User: The target is protein GrpE from Candidatus Nomurabacteria, possibly one domain of it, and the binder is a 92-residue minibinder. What is this protein, and what does the site offer?
Target sequence: MDENWRKGVEYIYSQMNTVFEEYGVKAVGEVGESFDPVIHQPVEMVPTDKKEEDHKVSSVVQKGYKLGERVLRPARVNLYEYKDGDK
Starting binder sequence: SESEEERKRLLKELSKLIEELYDMLEMLEIVTKDLEEDLESLRRELEEEPDDEKKERRRMRKLERLEKRLDGLEKMIEDQRSKLEALKKELQ

Predicted complex (target, then binder):
């Protein structure tokens, strides 16, 4: 029962992705991306001790989407914030 | 039991996927609104533009293409929504 459900959901997902590609709808928001206020909406800052991670996406809370260059919905993301240690 | 825990995990995973599919349907509905606006704009151009047969024929062909794409997209959305609703009903 659950296996057939998974296949049904995955099939619908595949069909909808095919349509997204046809119309040029693309998901936005990936872990490791540099913050971009046009496509990202920050939810929470997560501390990091790695300076190179500062203001990069640490996790995607909710995917965003764009149609060509038009942002339909920004991705809701958590961002790294570099914390210099107590010196 | 392990079987019950695995079942709960699978149901949670399926629920998350279903939520994502509803998000995708919402995005496609926005695309249909875009296409409807393009159609309306093109229809106004056909009514208001000076009499130029070449331009009018180009706009008519573009209108026909947009109408077919919109109809196809609306039918696909309705079909996928019906399938998704059926799957959601079984998830209970």
């Amino acid at each position: 029962m659950d296996e057939n459900w998974r296949k049904g959901v995955e099939y619908i997902y595949s069909q909808m992705n095919t349509v997204f590609e046809e119309y040029g709808v693309k998901a936005v928001g990936e872990v490791g991306e540099s913050f971009d206020p046009v496509i990202h909406q920050p939810v929470e800052m997560v501390p990091t001790d790695k300076k190179e991670e500062d203001h990069k996406v640490s996790s995607v809370v909710q995917k965003g989407y764009k149609l060509g260059e038009r942002v339909l919905r920004p991705a809701r993301v958590n961002l790294y914030e570099y914390k210099d240690g107590d010196k | 039991s392990e079987s019950e825990e695995e079942r709960k995990r699978l149901l949670k995973e399926l629920s998350k996927l279903i939520e994502e599919l509803y998000d995708m349907l919402e995005m496609l509905e926005i695309v249909t609104k875009d296409l409807e606006e393009d159609l309306e704009s093109l229809r106004r151009e056909l009514e208001e533009e000076p009499d130029d047969e070449k331009k009018e024929r180009r706009r008519m062909r573009k209108l026909e293409r947009l109408e077919k794409r919109l109809d196809g997209l609306e039918k696909m959305i309705e079909d996928q929504r019906s399938k998704l609703e059926a799957l959601k009903k079984e998830l209970q």

Reply: GrpE is the nucleotide exchange factor that helps the chaperone DnaK release ADP. The site is mostly one helical face, running from Asp2 to Tyr23, joined by strand residues between Gln62 and Arg73. It mixes greasy and aromatic side chains (Trp5, Val9, Ile12, Tyr13, Met16, Val19, Phe20, Tyr23, Tyr65, Leu72) with basic ones (Arg6, Lys63, Arg70, Arg73).

The binder meets it with two helices. Helix 1 carries most of the contacts: Leu, Met and Ile side chains cover the greasy surface, while Glu20, Asp23 and Asp34 form salt bridges with target Lys63, Arg73 and Arg70. Helix 2 adds contacts along Tyr23, Val19, Ile12 and Trp5. All structures and binding outcomes discussed here are computed, not measured in a laboratory.

User: The first step is Ile30→Gly. What does that do?

Reply: Ile30, on helix 1, rests against target Leu72. Removing its side chain is predicted to be deleterious, so the baseline stays as it is. Gly30 has no steady contact with the target, and Asp23 also loses its hydrogen bond to Gln62. The likely reason is simple: glycine has no side chain to cover Leu72.

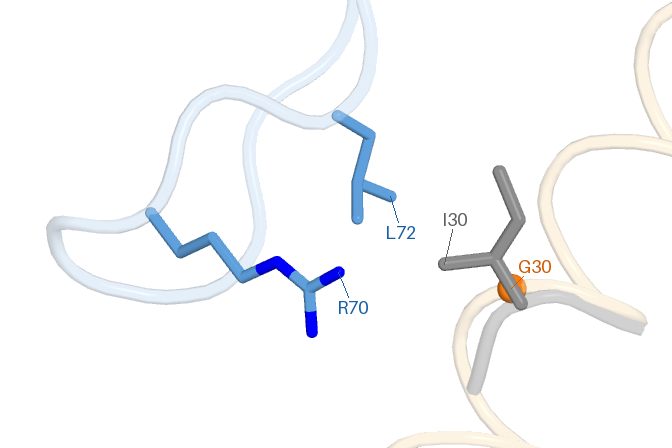
Binder mutation Ile30→Gly, with the old side chain in gray, the new residue in orange and target residues Arg70 and Leu72 in blue. Dashes in these pictures mark polar contacts in a single prediction; only those that persist from model to model count as bonds in the text.

User: Now two mutations together: Asp34→Trp on helix 1 and Leu91→Ile near the end of helix 2.

Reply: In the baseline, Asp34 forms a salt bridge with target Arg70, and Leu91 sits against Trp5. The pair is expected to enhance affinity, and both mutations enter the baseline. Trp34 now contacts Leu67, Arg70 and Leu72, while Ile91 keeps Trp5. Elsewhere, Glu13 gains a salt bridge with Arg6, Val31 reaches Leu72 and Leu84 reaches Ile12; Asp23 loses its hydrogen bond to Gln62, and Met27 its contact with Phe20. A large aromatic plausibly covers more of this strand surface than a small acid, though the two mutations are not separated.

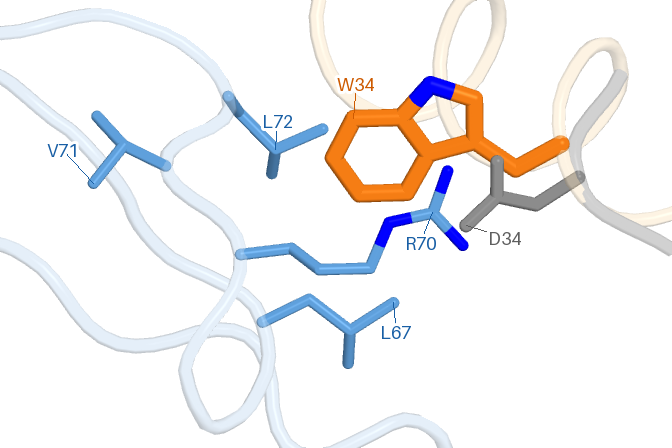
Binder mutation Asp34→Trp, shown with target residues Leu67, Arg70, Val71 and Leu72.

User: Next to it, Leu35→Ile?

Reply: Leu35 is at the margin of the interface, only just reaching target Tyr23. The mutation is predicted to be neutral and is not carried forward. Ile35 has the same marginal contact, and Met24 picks up Asn17. Swapping one greasy side chain for another of equal size at the edge probably changes little.

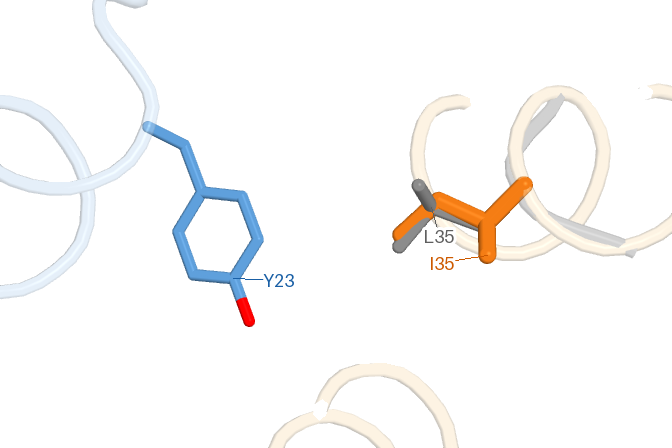
Binder mutation Leu35→Ile, shown with target residue Tyr23.

User: What about Glu13→Gln with Glu20→Trp, both on helix 1?

Reply: Glu13 forms a salt bridge with target Arg6. Glu20 does more: it pairs with Lys63, hydrogen-bonds to Tyr13 and lies against that ring. Together the changes are expected to reduce affinity, and the baseline is kept. Gln13 has no steady contact, and Trp20 retains only its packing on Tyr13. Met24, Glu26 and Met27 gain contacts with Asn17, Arg73 and Phe20, but Leu11 loses Trp5, Leu14 loses Arg6 and Leu17 loses Val9. Losing two negative charges opposite basic residues is a likely cause, without showing which one matters more.

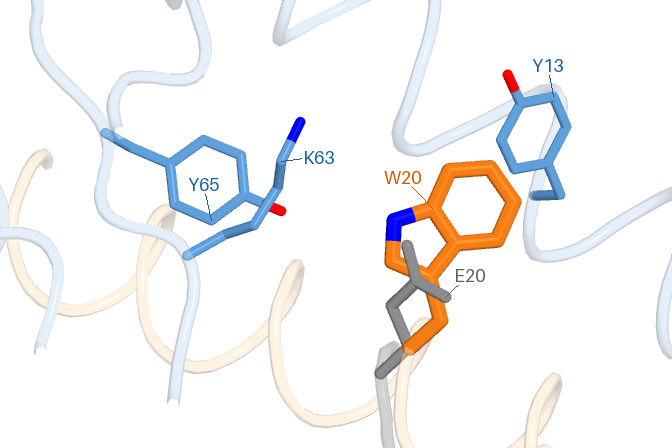
Binder mutation Glu20→Trp, shown with target residues Tyr13, Lys63 and Tyr65.

User: Then Met24→Arg on helix 1 with Leu84→Gly on helix 2?

Reply: Met24 sits among target Tyr13, Met16 and Phe20, and Leu84 covers Ile12. This pair is predicted to be deleterious, so neither mutation is kept. Arg24 holds the same three neighbors and adds hydrogen bonds to Tyr13 and Asn17, but its positive charge comes close to Lys63. Gly84 has no steady contact. Leu11, Leu21 and Leu87 also lose contacts with Trp5, Tyr13 and Gly8, while Glu90 gains Trp5. Like charges near each other and a lost greasy side chain could both contribute; the step can't apportion the blame.

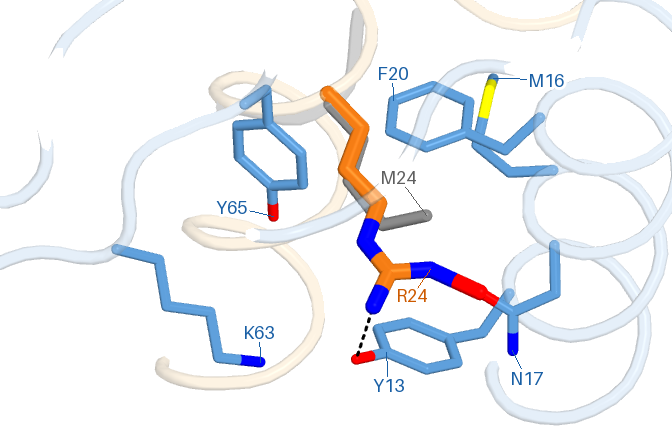
Binder mutation Met24→Arg, shown with target residues Tyr13, Met16, Asn17, Phe20, Lys63 and Tyr65.

User: On helix 2, how does Met76→Tyr fare?

Reply: Met76 lies against target Val19. Replacing it with tyrosine is predicted to be neutral, and the baseline keeps methionine. Tyr76 still touches Val19. Away from the mutation, Glu13 loses its salt bridge with Arg6, Leu28 loses Met16 and Leu87 loses Trp5. The local contact is preserved, which fits the small effect, but why those distant losses cost so little is unclear.

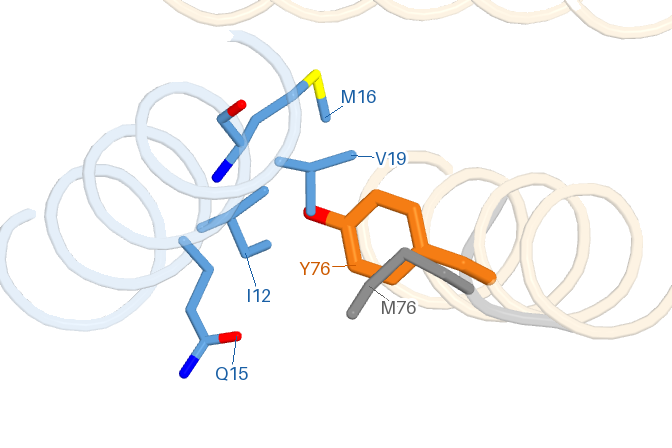
Binder mutation Met76→Tyr, shown with target residues Ile12, Gln15, Met16 and Val19.

User: Staying on helix 2, Leu73→Ile together with Glu90→Gln?

Reply: Leu73 rests on target Tyr23, and Glu90 is only marginally in reach of Trp5. The combination is expected to reduce affinity and is dropped. Ile73 still covers Tyr23, and Gln90 now makes a fuller contact with Trp5. Leu10 gains Met1, whereas Leu11 loses Trp5 and Leu84 loses Ile12. The mutated positions keep their contacts, so the contacts give no clear reason for the drop.

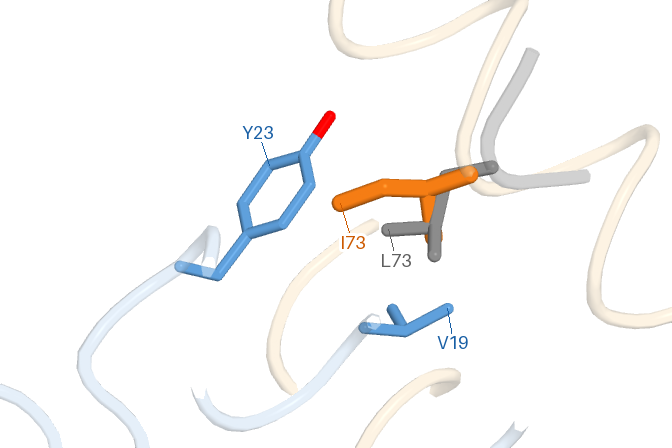
Binder mutation Leu73→Ile, shown with target residues Val19 and Tyr23.

User: Back to position 76, this time Met76→Gln?

Reply: The starting point is the same: methionine against target Val19. Glutamine is predicted to be beneficial, and Gln76 joins Trp34 and Ile91 in the baseline. It keeps the Val19 contact, and the backbone of nearby Leu73 gains a hydrogen bond to Tyr23. That extra bond may help. The contact with Val19 is there with Met, Tyr and Gln alike, so it can't explain why glutamine ranks ahead.

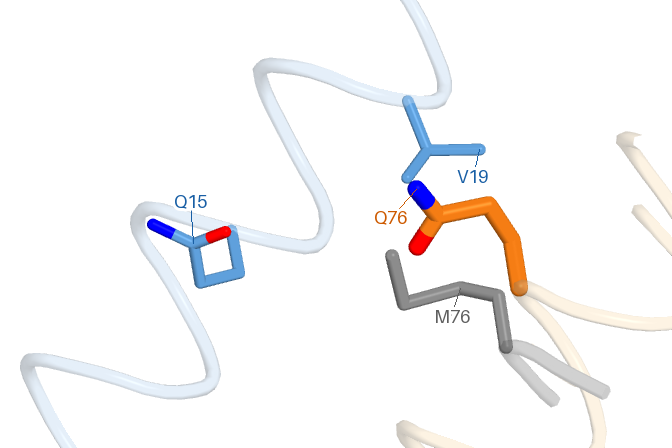
Binder mutation Met76→Gln, shown with target residues Gln15 and Val19.

User: And Leu66→Gln, earlier on helix 2?

Reply: Leu66 has no steady contact with the target. The mutation makes no predicted difference to binding, and the baseline is unchanged. Gln66 doesn't make a steady contact either, so a neutral result is what one would expect from a position outside the interface.

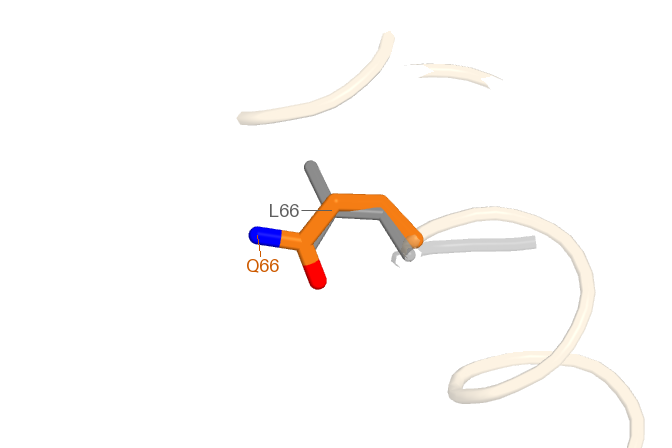
Binder mutation Leu66→Gln, with no target residue close enough to be drawn.

User: Two neighbors on helix 1 now: Met27→Glu and Leu28→Ile.

Reply: Met27 spans target Tyr65, Leu72 and Arg73, while Leu28 sits against Met16, Val19 and Phe20. Changing both is predicted to be strongly deleterious, and the baseline stands. Glu27 touches the same three residues and even gains a salt bridge with Arg73; Ile28 keeps Val19 and Phe20 but loses Met16. A likely factor is the charge placed against greasy Leu72, which the new salt bridge doesn't appear to repay. The share due to Ile28 is unknown.

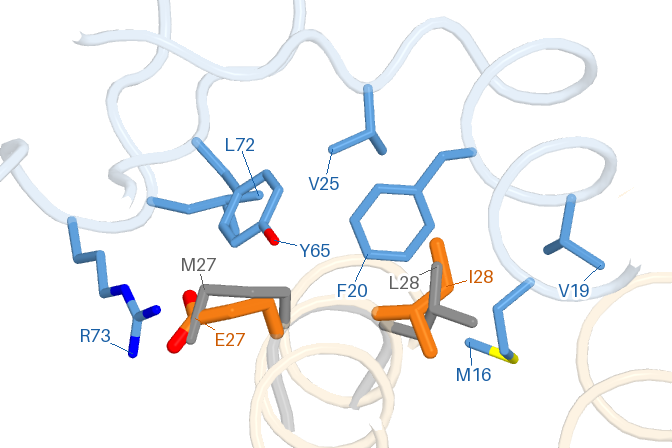
Binder mutations Met27→Glu and Leu28→Ile, shown with target residues Met16, Val19, Phe20, Val25, Tyr65, Leu72 and Arg73.

User: What happens with Leu14→Gln plus Lys33→Glu, also on helix 1?

Reply: Leu14 contacts target Trp5, Arg6 and Val9; Lys33 has no steady contact. The pair is predicted to be neutral, and neither change is adopted. Gln14 keeps only Trp5, and Glu33 remains without a steady contact. Leu10, Leu11 and Leu21 lose Asp2, Trp5 and Met16 respectively. The contacts alone would suggest some cost, so they don't explain this result.

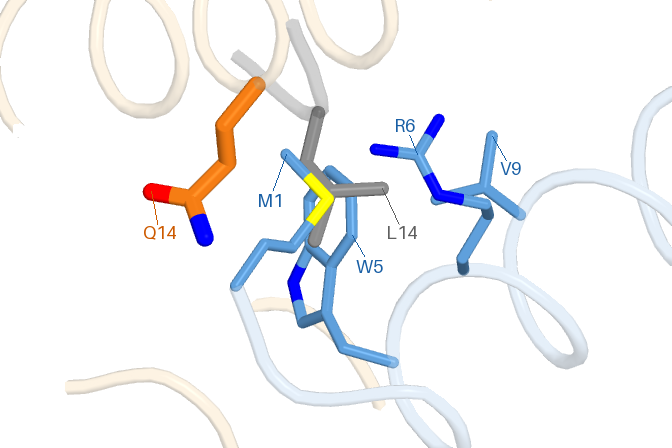
Binder mutation Leu14→Gln, made alongside Lys33→Glu, shown with target residues Met1, Trp5, Arg6 and Val9.

User: And Leu14→Gln alone?

Reply: Leucine again starts on target Trp5, Arg6 and Val9. By itself, the mutation is still expected to leave affinity about where it was, and Leu14 stays in the baseline. Gln14 holds Trp5 only, and Leu10, Leu11 and Leu21 show the same losses as before. This time Leu17 gains Trp5, Leu21 gains Val9 and Lys83 gains Tyr11. Those new contacts may offset the losses.

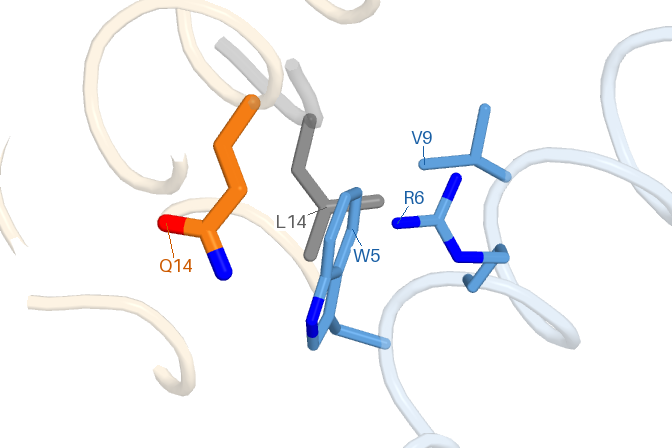
Binder mutation Leu14→Gln made alone, shown with target residues Trp5, Arg6 and Val9.

User: Near the end of helix 2, Leu87→Tyr?

Reply: Leu87 covers target Gly8 and Val9. Tyrosine here is predicted to be neutral, so leucine remains. Tyr87 reaches further, adding Trp5 and Ile12 and hydrogen-bonding to the backbone of Trp5. Arg69 also gains a hydrogen bond to the backbone of Tyr23, but Leu28 loses Met16 and Leu84 loses Ile12. The larger side chain's gains may be balanced by those losses.

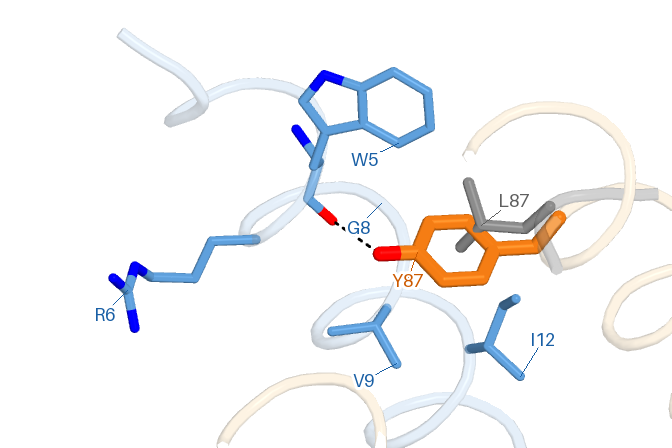
Binder mutation Leu87→Tyr, shown with target residues Trp5, Arg6, Gly8, Val9 and Ile12.

User: Lys33→Glu as a single mutation?

Reply: Lys33 has no steady contact with the target. Reversing its charge is predicted to be neutral, and the baseline doesn't change. Glu33 has no steady contact either, which fits a position that takes little part in the interface.

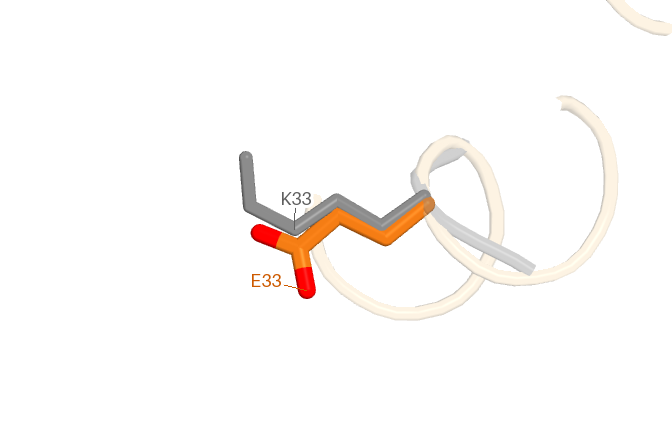
Binder mutation Lys33→Glu, with no target residue close enough to be drawn.

User: Now Trp34→Tyr on helix 1 with Gln80→Asp on helix 2?

Reply: Trp34 covers target Leu67, Arg70 and Leu72, and Gln80 sits against Met16. Together, these mutations are expected to reduce affinity greatly, and both are rejected. Tyr34 keeps Arg70 and Leu72 but loses Leu67; Asp80 still touches Met16. Leu10 trades Asp2 for Met1, Leu11 loses Trp5, and Glu13 loses its salt bridge with Arg6. The smaller ring at 34 and the new charge beside Met16 are both plausible contributors, and the step can't separate them.

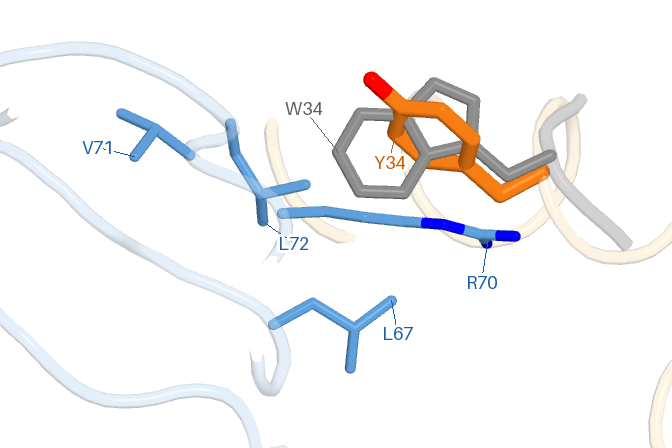
Binder mutation Trp34→Tyr, shown with target residues Leu67, Arg70, Val71 and Leu72.

User: And Trp34→Tyr with Met27→Phe?

Reply: Met27 touches target Tyr65, Leu72 and Arg73, and Trp34 again covers Leu67, Arg70 and Leu72. The pair is predicted to be deleterious, leaving the baseline intact. Phe27 and Tyr34 each keep all their predecessors' contacts, but Ile30 and Val31 both lose Leu72. Weaker coverage of that leucine may explain the drop, though neither mutation can be singled out.

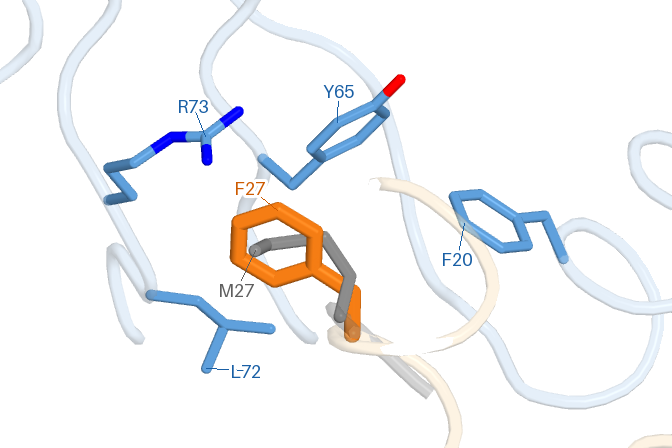
Binder mutation Met27→Phe, made alongside Trp34→Tyr, shown with target residues Phe20, Tyr65, Leu72 and Arg73.

User: So which design comes out on top?

Reply: The best is the baseline carrying Asp34→Trp, Leu91→Ile and Met76→Gln. It is predicted to bind far better than the starting design, and its interface is modelled with confidence. Whether it really binds is unknown.
Final binder sequence: SESEEERKRLLKELSKLIEELYDMLEMLEIVTKWLEEDLESLRRELEEEPDDEKKERRRMRKLERLEKRLDGLEKQIEDQRSKLEALKKEIQ

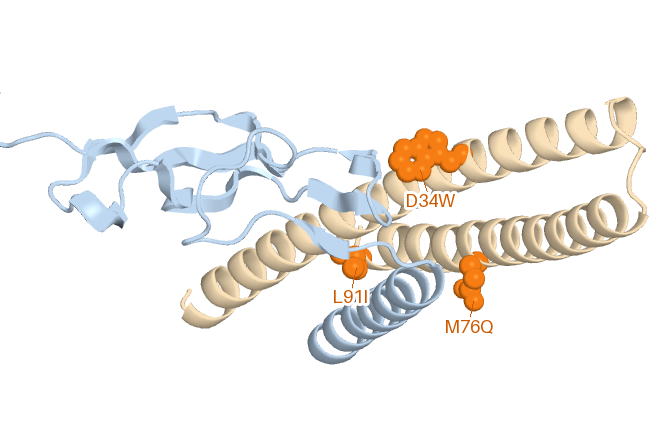
The whole final complex, with the target in pale blue, the binder in pale orange and the side chains that differ from the start as orange spheres.

User: What does this target want from a binder?

Reply: The predictions favor a helix 1 that is greasy where it crosses Met16, Val19, Phe20, Tyr65 and Leu72. Ile30 is the clearest case, since glycine alone there is deleterious. Met24, Met27 and Leu28 also look worth keeping: arginine at 24, and glutamate or phenylalanine at 27, appear only in losing combinations, so the evidence is less direct. Position 34 favors tryptophan over Leu67, Arg70 and Leu72. Its gain arrives with Ile91, and both losing tyrosine steps include another mutation, so its own share is unproven.

Acids suit the basic residues: Glu20 facing Lys63 and Asp23 facing Arg73. Losing Glu20 and Glu13 together is deleterious, but Glu13's bridge to Arg6 also disappears in the neutral Met76→Tyr step, so its value is less certain.

On helix 2, glutamine is favored at 76, while Leu73 and Leu84 are best kept, tentatively, since each was changed only alongside another residue. Positions 14, 35 and 87 tolerate the replacements tried, and 33 and 66 lie outside the steady contacts. What to avoid is glycine at greasy contact points, positive charge near Lys63, and trusting a new salt bridge to make up for lost greasy character.